Side chain replacements in a minibinder against an actinomycete monooxygenase

The starting design is a helical minibinder of 75 residues that rests its second and third helices against a monooxygenase from Actinomycetes. Nothing here was measured; every structure and outcome is a prediction.

Target: MSAASFRVLLKMTVNPGMADGFIQAWAEHSSVVGEHPANRGHSLASSTEEDDVFYIVSDWTSEREFREFEDSPAHLEHRARLHPFRSSGSIAFLELVAEAPAAGAARSRA

Starting design: MSEEFRRMLEAGEGDEEKLEAFARMLLAELKSLNRGMDNTSSKRALREMFAREVDAVEAYHEAIRKIREIREARQ

The two are predicted to dock like this:
Amino acid sequence: MSAASFRVLLKMTVNPGMADGFIQAWAEHSSVVGEHPANRGHSLASSTEEDDVFYIVSDWTSEREFREFEDSPAHLEHRARLHPFRSSGSIAFLELVAEAPAAGAARSRA
Amino acid sequence: MSEEFRRMLEAGEGDEEKLEAFARMLLAELKSLNRGMDNTSSKRALREMFAREVDAVEAYHEAIRKIREIREARQ
Repeated sequence: MSAASFRVLLKMTVNPGMADGFIQAWAEHSSVVGEHPANRGHSLASSTEEDDVFYIVSDWTSEREFREFEDSPAHLEHRARLHPFRSSGSIAFLELVAEAPAAGAARSRA
Repeated sequence: MSEEFRRMLEAGEGDEEKLEAFARMLLAELKSLNRGMDNTSSKRALREMFAREVDAVEAYHEAIRKIREIREARQ
């Protein structure tokens, strides 16, 4: 199994009162991302500092494989199901350039 | 689903080539909507784009389902 080398970090502010629905919508469609052969992680985290702010992290074996998935019908549907909950957001596309030897167990086994 | 998309699905009934062309058009529309969202600050405009996006995804799924049915009927 190839290690992750590319990371997508999405910050999403959710409309007031819609956080539970957003979490459910994400959970219902997260398998589309996680089942992709090049995906190496896909998670949803809530901010401990800002109400209704969430971060989605997805890790990939390469930018090329992510970009091919990005325009796929499956991914476009996944995004479309989350957009009604959103009031704002930002996205970062990141190349992993270094990892410490004691990084998380999953990454150290790759 | 928009009336336009519904009509296009009906016009493509039983016609794999028309349905495939429609599906490709819908994917292009979805890509365009996603790029446009990055350049849109109006909440009203974003809501309209999100609604169009949902319509396009639903129409895409229906087109793919009909294509699958046509192909399976040929087996």

From binder helix 2, L27, K31, N34 and M37 meet target P73, D71, R79 and H83, respectively. On helix 3, F50 and E53 engage target H83, V57 and H61 engage target E77, and Y60 lies on target P73. Each variant below alters the working design, the best binder so far.

Binder N34, on helix 2, lies against target R79 and hydrogen bonds to it. Does N34Y favour or disfavour binding?

Prediction: It disfavours binding. No reliable pose emerges; perhaps the bulky ring is hard to accommodate in this setting. The starting design stays.

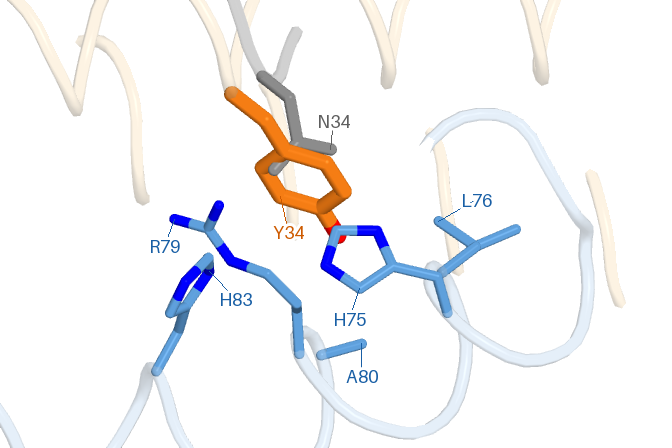
N34Y near target L76, R79 and H83, with the old side chain gray, the new one orange and target residues blue. Dashes in these pictures mark polar contacts in a single prediction; the text counts only contacts that most of the models share.

Binder V57, on helix 3, rests on target E77. Does V57L weaken or strengthen binding?

Prediction: It strengthens binding, and V57L is kept. Leucine only grazes target E77 and A80, but binder K31 and D38 gain salt bridges to target D71 and R79, and F50 reaches target P84. Binder N34 loses its hydrogen bond and H61 its packing. The longer side chain may reseat the helices.

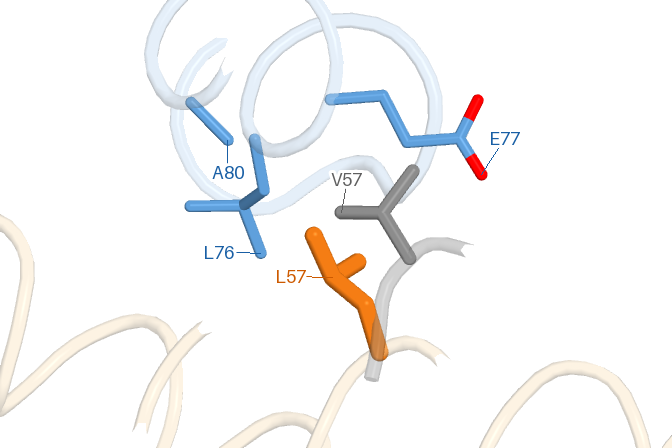
V57L beside target L76, E77 and A80.

Binder L46, on helix 3, brushes target loop residues R86 and S87. With L46R, is binding increased, decreased or unchanged?

Prediction: Decreased, so leucine stays. The binder cannot be placed with confidence, though repulsion from target R86 is a plausible cause.

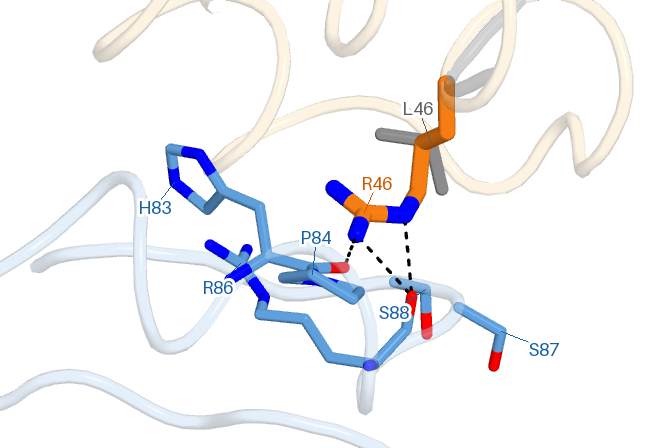
L46R beside target R86, S87 and S88.

Binder N34 now sits against target L76 and R79. How does N34D change binding?

Prediction: It leaves binding about as is, and is not adopted. Aspartate keeps both contacts and adds a salt bridge to target R79, whose benefit may be offset by the cost of stripping water from the charges.

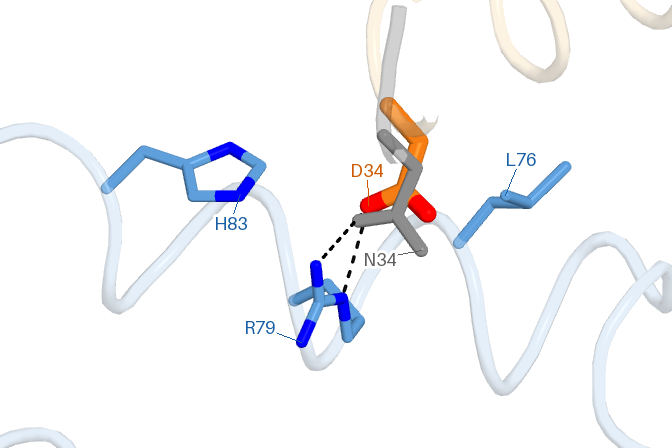
N34D with target L76, R79 and H83.

Binder N34 touches target L76 and R79, while F50 covers target H83 and P84. Does N34Y+F50H favour or disfavour binding?

Prediction: It disfavours binding, and both are dropped. The pose is uncertain. Tyrosine alone was already unfavourable, so histidine need not be to blame.

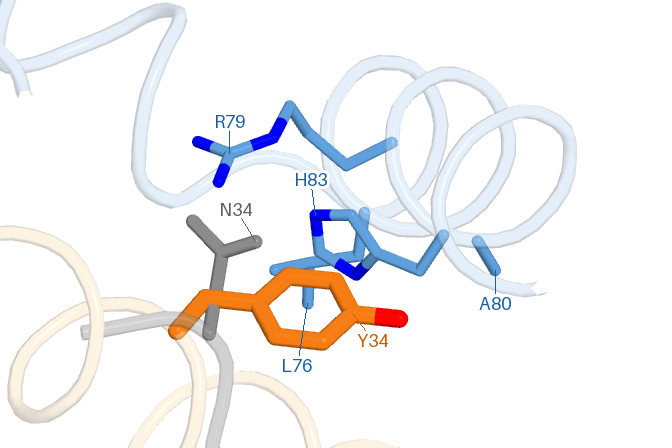
N34Y with target L76, R79, A80 and H83.

On helix 3, binder K43 skims target S87, while E53 rests on target A80 and hydrogen bonds to H83. Does K43R+E53K weaken or strengthen binding?

Prediction: It weakens binding greatly, and neither is kept. No dependable pose results. The charge reversal is the likelier culprit, since it removes a hydrogen bond acceptor and puts positive charge near target R79, but the effects are not separated.

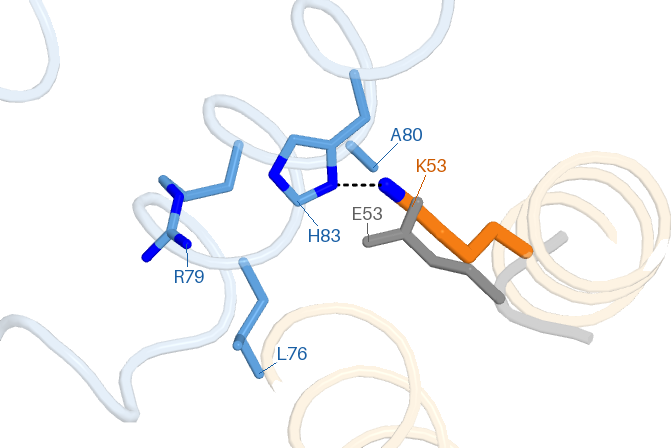
E53K near target R79, A80 and H83.

Binder N34 still lies on target L76 and R79, and L46 scarcely reaches target R86 and S87. With N34Y+L46Y, is binding increased, decreased or unchanged?

Prediction: Greatly increased, and both join the working design. Y34 hydrogen bonds to target E70 and nestles among E70, H75, L76 and R79. Y46 lies along target R86, S87 and S88, hydrogen bonding to R86 and the H83 backbone. Binder M37 and D38 gain backbone hydrogen bonds with target G89 and S90, and D38 meets target L10. Since N34Y fared poorly without L46Y, Y46 may anchor an arrangement in which Y34 fits, although L46Y is not tested alone.

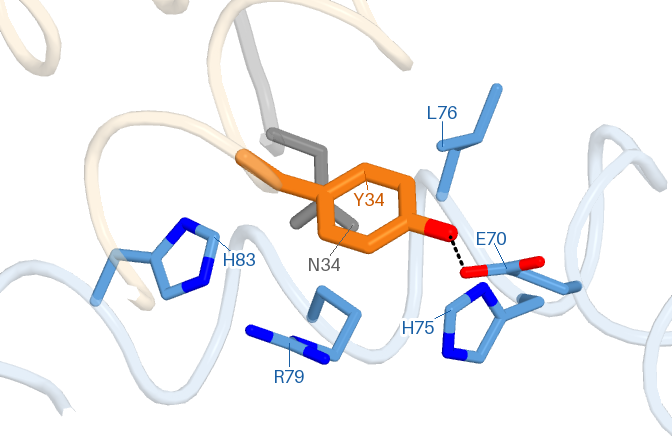
N34Y among target E70, H75, L76 and R79.

Binder D38, ending helix 2, now touches target L10 and I91, forms salt bridges with R79 and R86, and pairs its backbone with S90 and I91. How does D38W change binding?

Prediction: It erodes binding severely, so aspartate stays. No trustworthy pose remains. Tryptophan cannot balance the arginines' charge and probably crowds the paired backbones.

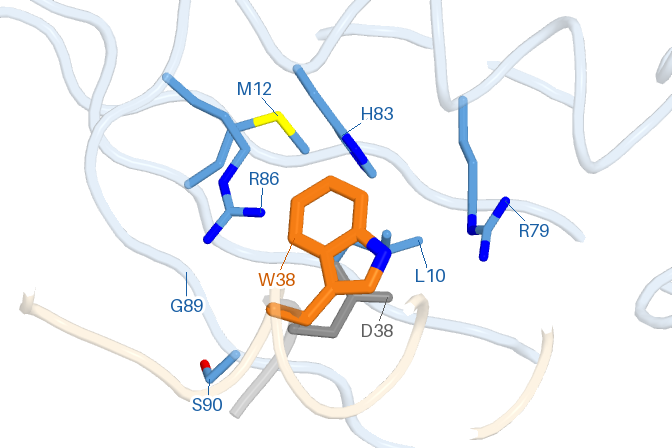
D38W among target L10, R79, R86 and S90.

Binder Y46 lines the target loop from R86 to S88, hydrogen bonding to R86 and the H83 backbone. Does Y46R favour or disfavour binding?

Prediction: It strongly disfavours binding and is discarded. As with L46R, the placement is uncertain. Losing the ring probably compounds the cost of positive charge beside target R86.

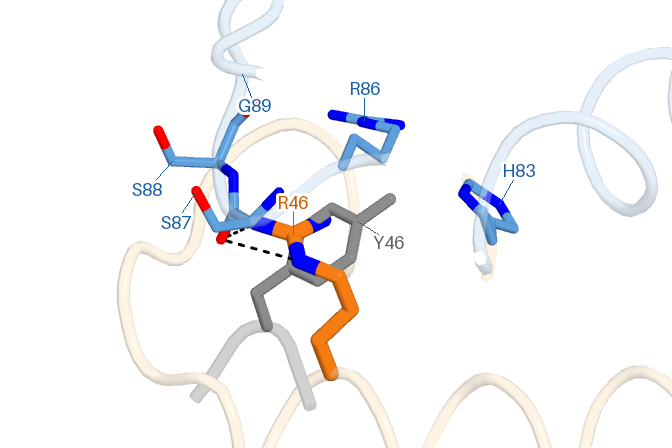
Y46R near target H83, R86, S87 and S88.

Binder K43, early in helix 3, now leans on target S87. Does K43P weaken or strengthen binding?

Prediction: It strengthens binding and is carried forward. Proline only brushes target S87, and binder L27 leaves target P73, so contacts do not explain the gain. Proline often suits the first turn of a helix and may steady the preceding binder loop.

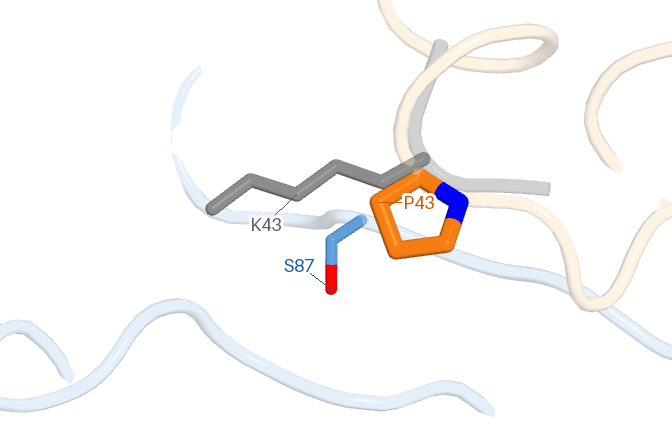
K43P beside target S87.

Binder D38 holds target R79 and R86 and contacts L10, S90 and I91, while L57 grazes target E77 and A80. With D38S+L57V, is binding increased, decreased or unchanged?

Prediction: Greatly decreased, and the working design stands. There is no reliable pose. Serine cannot form salt bridges and valine undoes an earlier gain, so both may contribute.

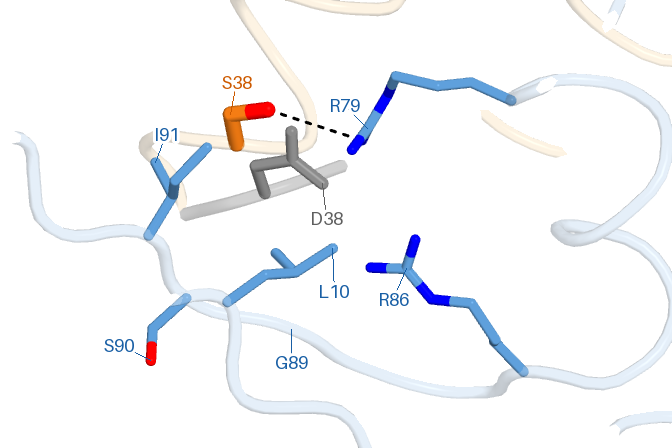
D38S among target R79, R86, S90 and I91.

Binder R44, on helix 3, makes no lasting contact with the target. How does R44A change binding?

Prediction: It erodes binding, so arginine stays. Alanine makes no lasting contact either. Binder L27 regains target P73, while Y34, which had shifted in the working design, returns to target E70 and gives up H83 and a hydrogen bond to the L76 backbone. The effect appears indirect, and its cause is unclear.

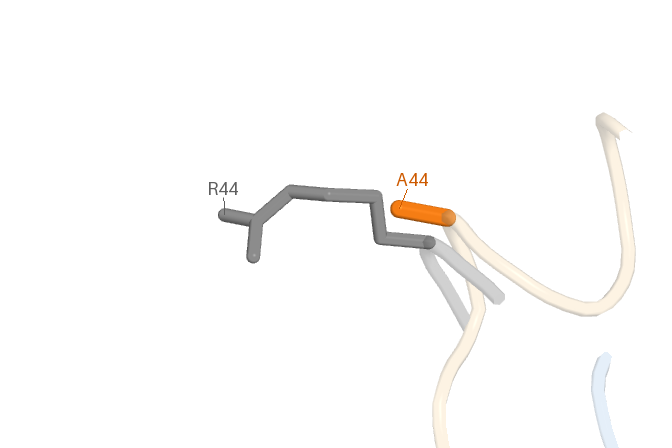
R44A, with no target residue near enough to draw.

Binder F50 covers target H83 and P84, and H61, further along helix 3, hydrogen bonds to target E77. Does F50H+H61R favour or disfavour binding?

Prediction: It favours binding, and both are kept. H50 preserves the ring's contacts, while R61 forms a salt bridge with target E77. That charge pairing is a plausible reason, but neither replacement can be credited alone.

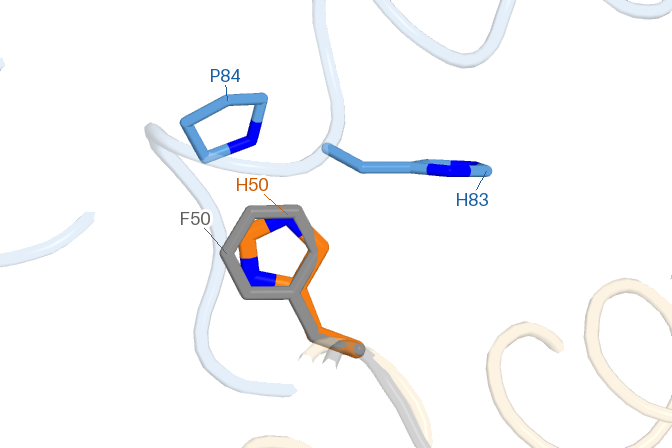
F50H against target H83 and P84.

In this working design, binder Y46 still lines target R86 to S88 and hydrogen bonds to the H83 backbone. Does Y46R weaken or strengthen binding here?

Prediction: It weakens binding greatly, and tyrosine stays. The pose is again unresolved, suggesting that gains elsewhere cannot make up for arginine beside this loop.

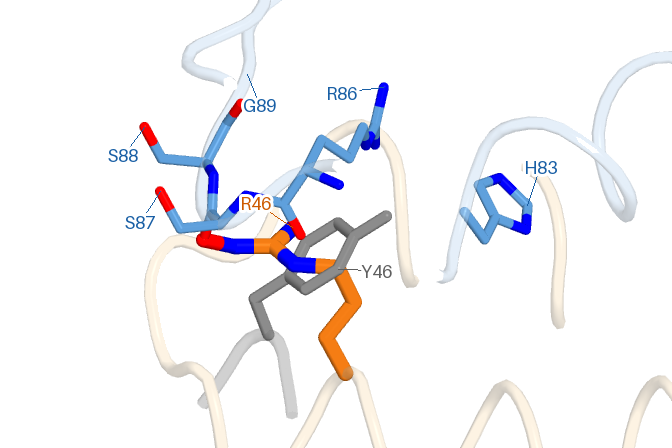
Y46R beside target H83 and R86 to G89.

Binder M37, on helix 2, lays its side chain on target H83, while its backbone hydrogen bonds to target R86 and G89. With M37A, is binding increased, decreased or unchanged?

Prediction: Greatly decreased, so methionine remains. The backbone bonds survive, but the contact with target H83 disappears. This suggests that the long nonpolar side chain matters in its own right by covering the histidine ring.

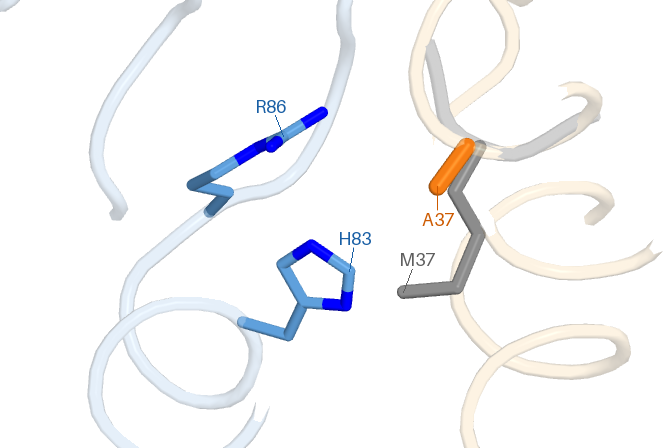
M37A near target H83 and R86.

Binder L57 lightly touches target E77 and A80, and Y60 now just reaches target P73. How does L57F+Y60F change binding?

Prediction: It erodes binding, and neither is adopted. F57 presses against target L76, E77 and A80, and F60 skims L76. The fuller packing does not explain the loss; extra bulk may disturb the seating, or the missing hydroxyl may matter.

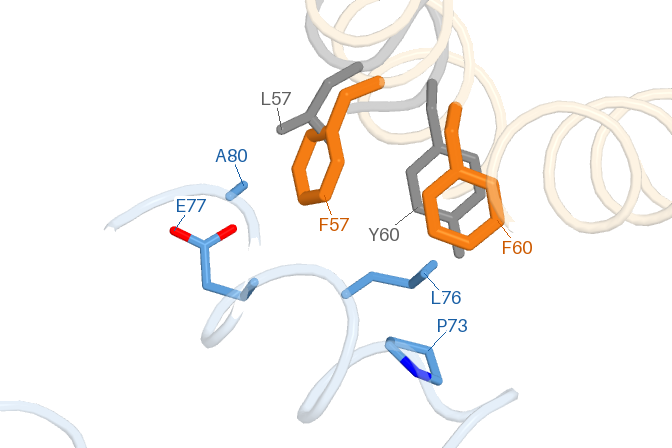
L57F+Y60F with target P73, L76, E77 and A80.

Binder K31, on helix 2, forms a salt bridge with target D71, and Y46 holds the target's H83 backbone and R86 to S88. Does K31R+Y46Q favour or disfavour binding?

Prediction: It strongly disfavours binding, and both are dropped. R31 keeps the bridge and adds packing against target D71 and L76. Q46 hydrogen bonds to target R86 but packs only against S87 and lacks the H83 bond. Binder E53 and Y60 settle onto target A80 and P73, yet M37 and D38 lose backbone bonds to target G89 and I91. Removing the tyrosine probably loosens this region, though R31 may share the blame.

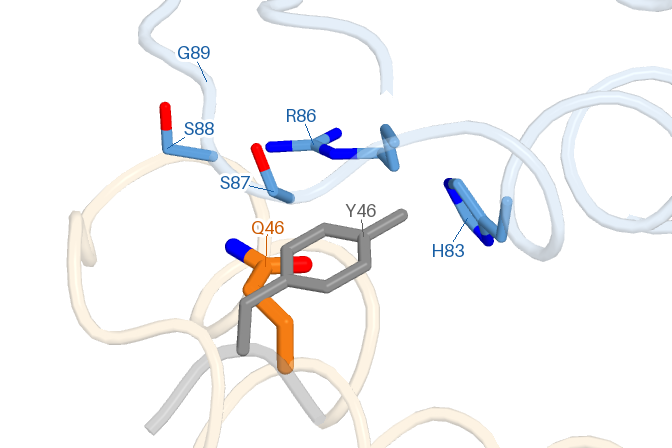
Y46Q near target H83, R86, S87 and G89.

Binder Y46 spans the target's H83 backbone and R86 to S88, while H50 rests on target H83 and P84. Does Y46L+H50F weaken or strengthen binding?

Prediction: It weakens binding greatly, and neither is kept. Restoring these starting residues leaves no dependable pose. The result fits the idea that binder Y34 needs Y46, although H50F may also contribute.

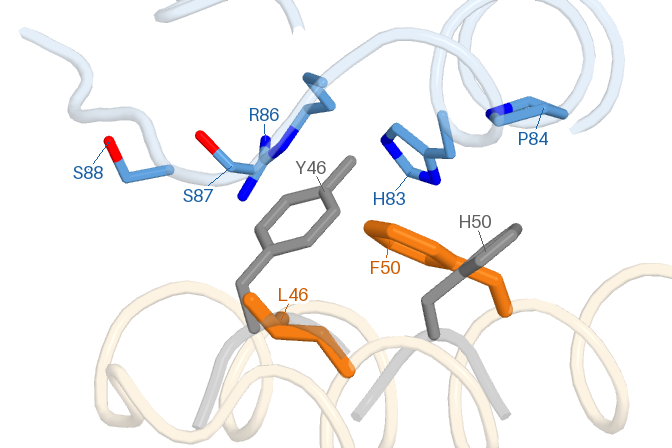
Y46L+H50F with target H83, P84 and R86 to S88.

The best design overall carries N34Y+K43P+L46Y+F50H+V57L+H61R. It is predicted to bind far better than the start, with a confidently modelled interface.

Final design: MSEEFRRMLEAGEGDEEKLEAFARMLLAELKSLYRGMDNTSSPRAYREMHAREVDALEAYREAIRKIREIREARQ

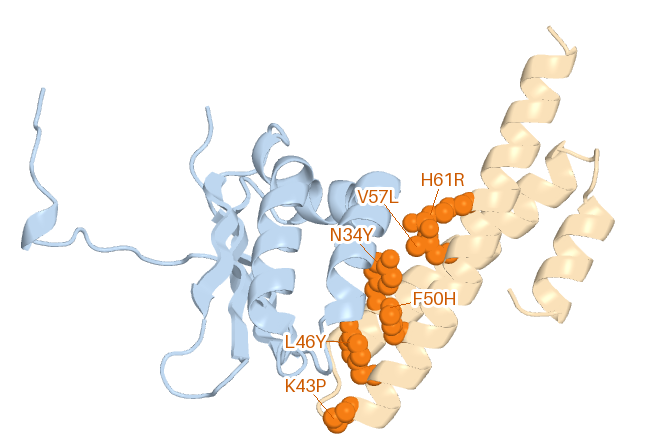
The final complex, with the target pale blue, the binder pale orange and side chains that differ from the start as orange spheres.

The predictions favour a binder that grips the target's R86 to G89 loop together with the neighbouring helix and strand. At the centre, they favour aspartate at binder position 38 for target R79 and R86, methionine at 37 to cover target H83, and tyrosine at 46 to line the loop, accompanied by tyrosine at 34 against target L76 and R79. The binder backbone from 37 to 40 should remain able to pair with target G89 to I91.

Around that centre, the favoured design matches binder K31 and R61 to acidic target D71 and E77, and sets H50 and E53 against target H83. Proline at binder position 43, arginine at 44 and leucine at 57 are preferred despite little direct contact. The predictions argue against arginine at 46, tryptophan at 38, alanine at 37 and Y34 without Y46. Less certainly, because they come from paired replacements, they also discourage serine at 38, positive charge at 53 and aromatic bulk at 57.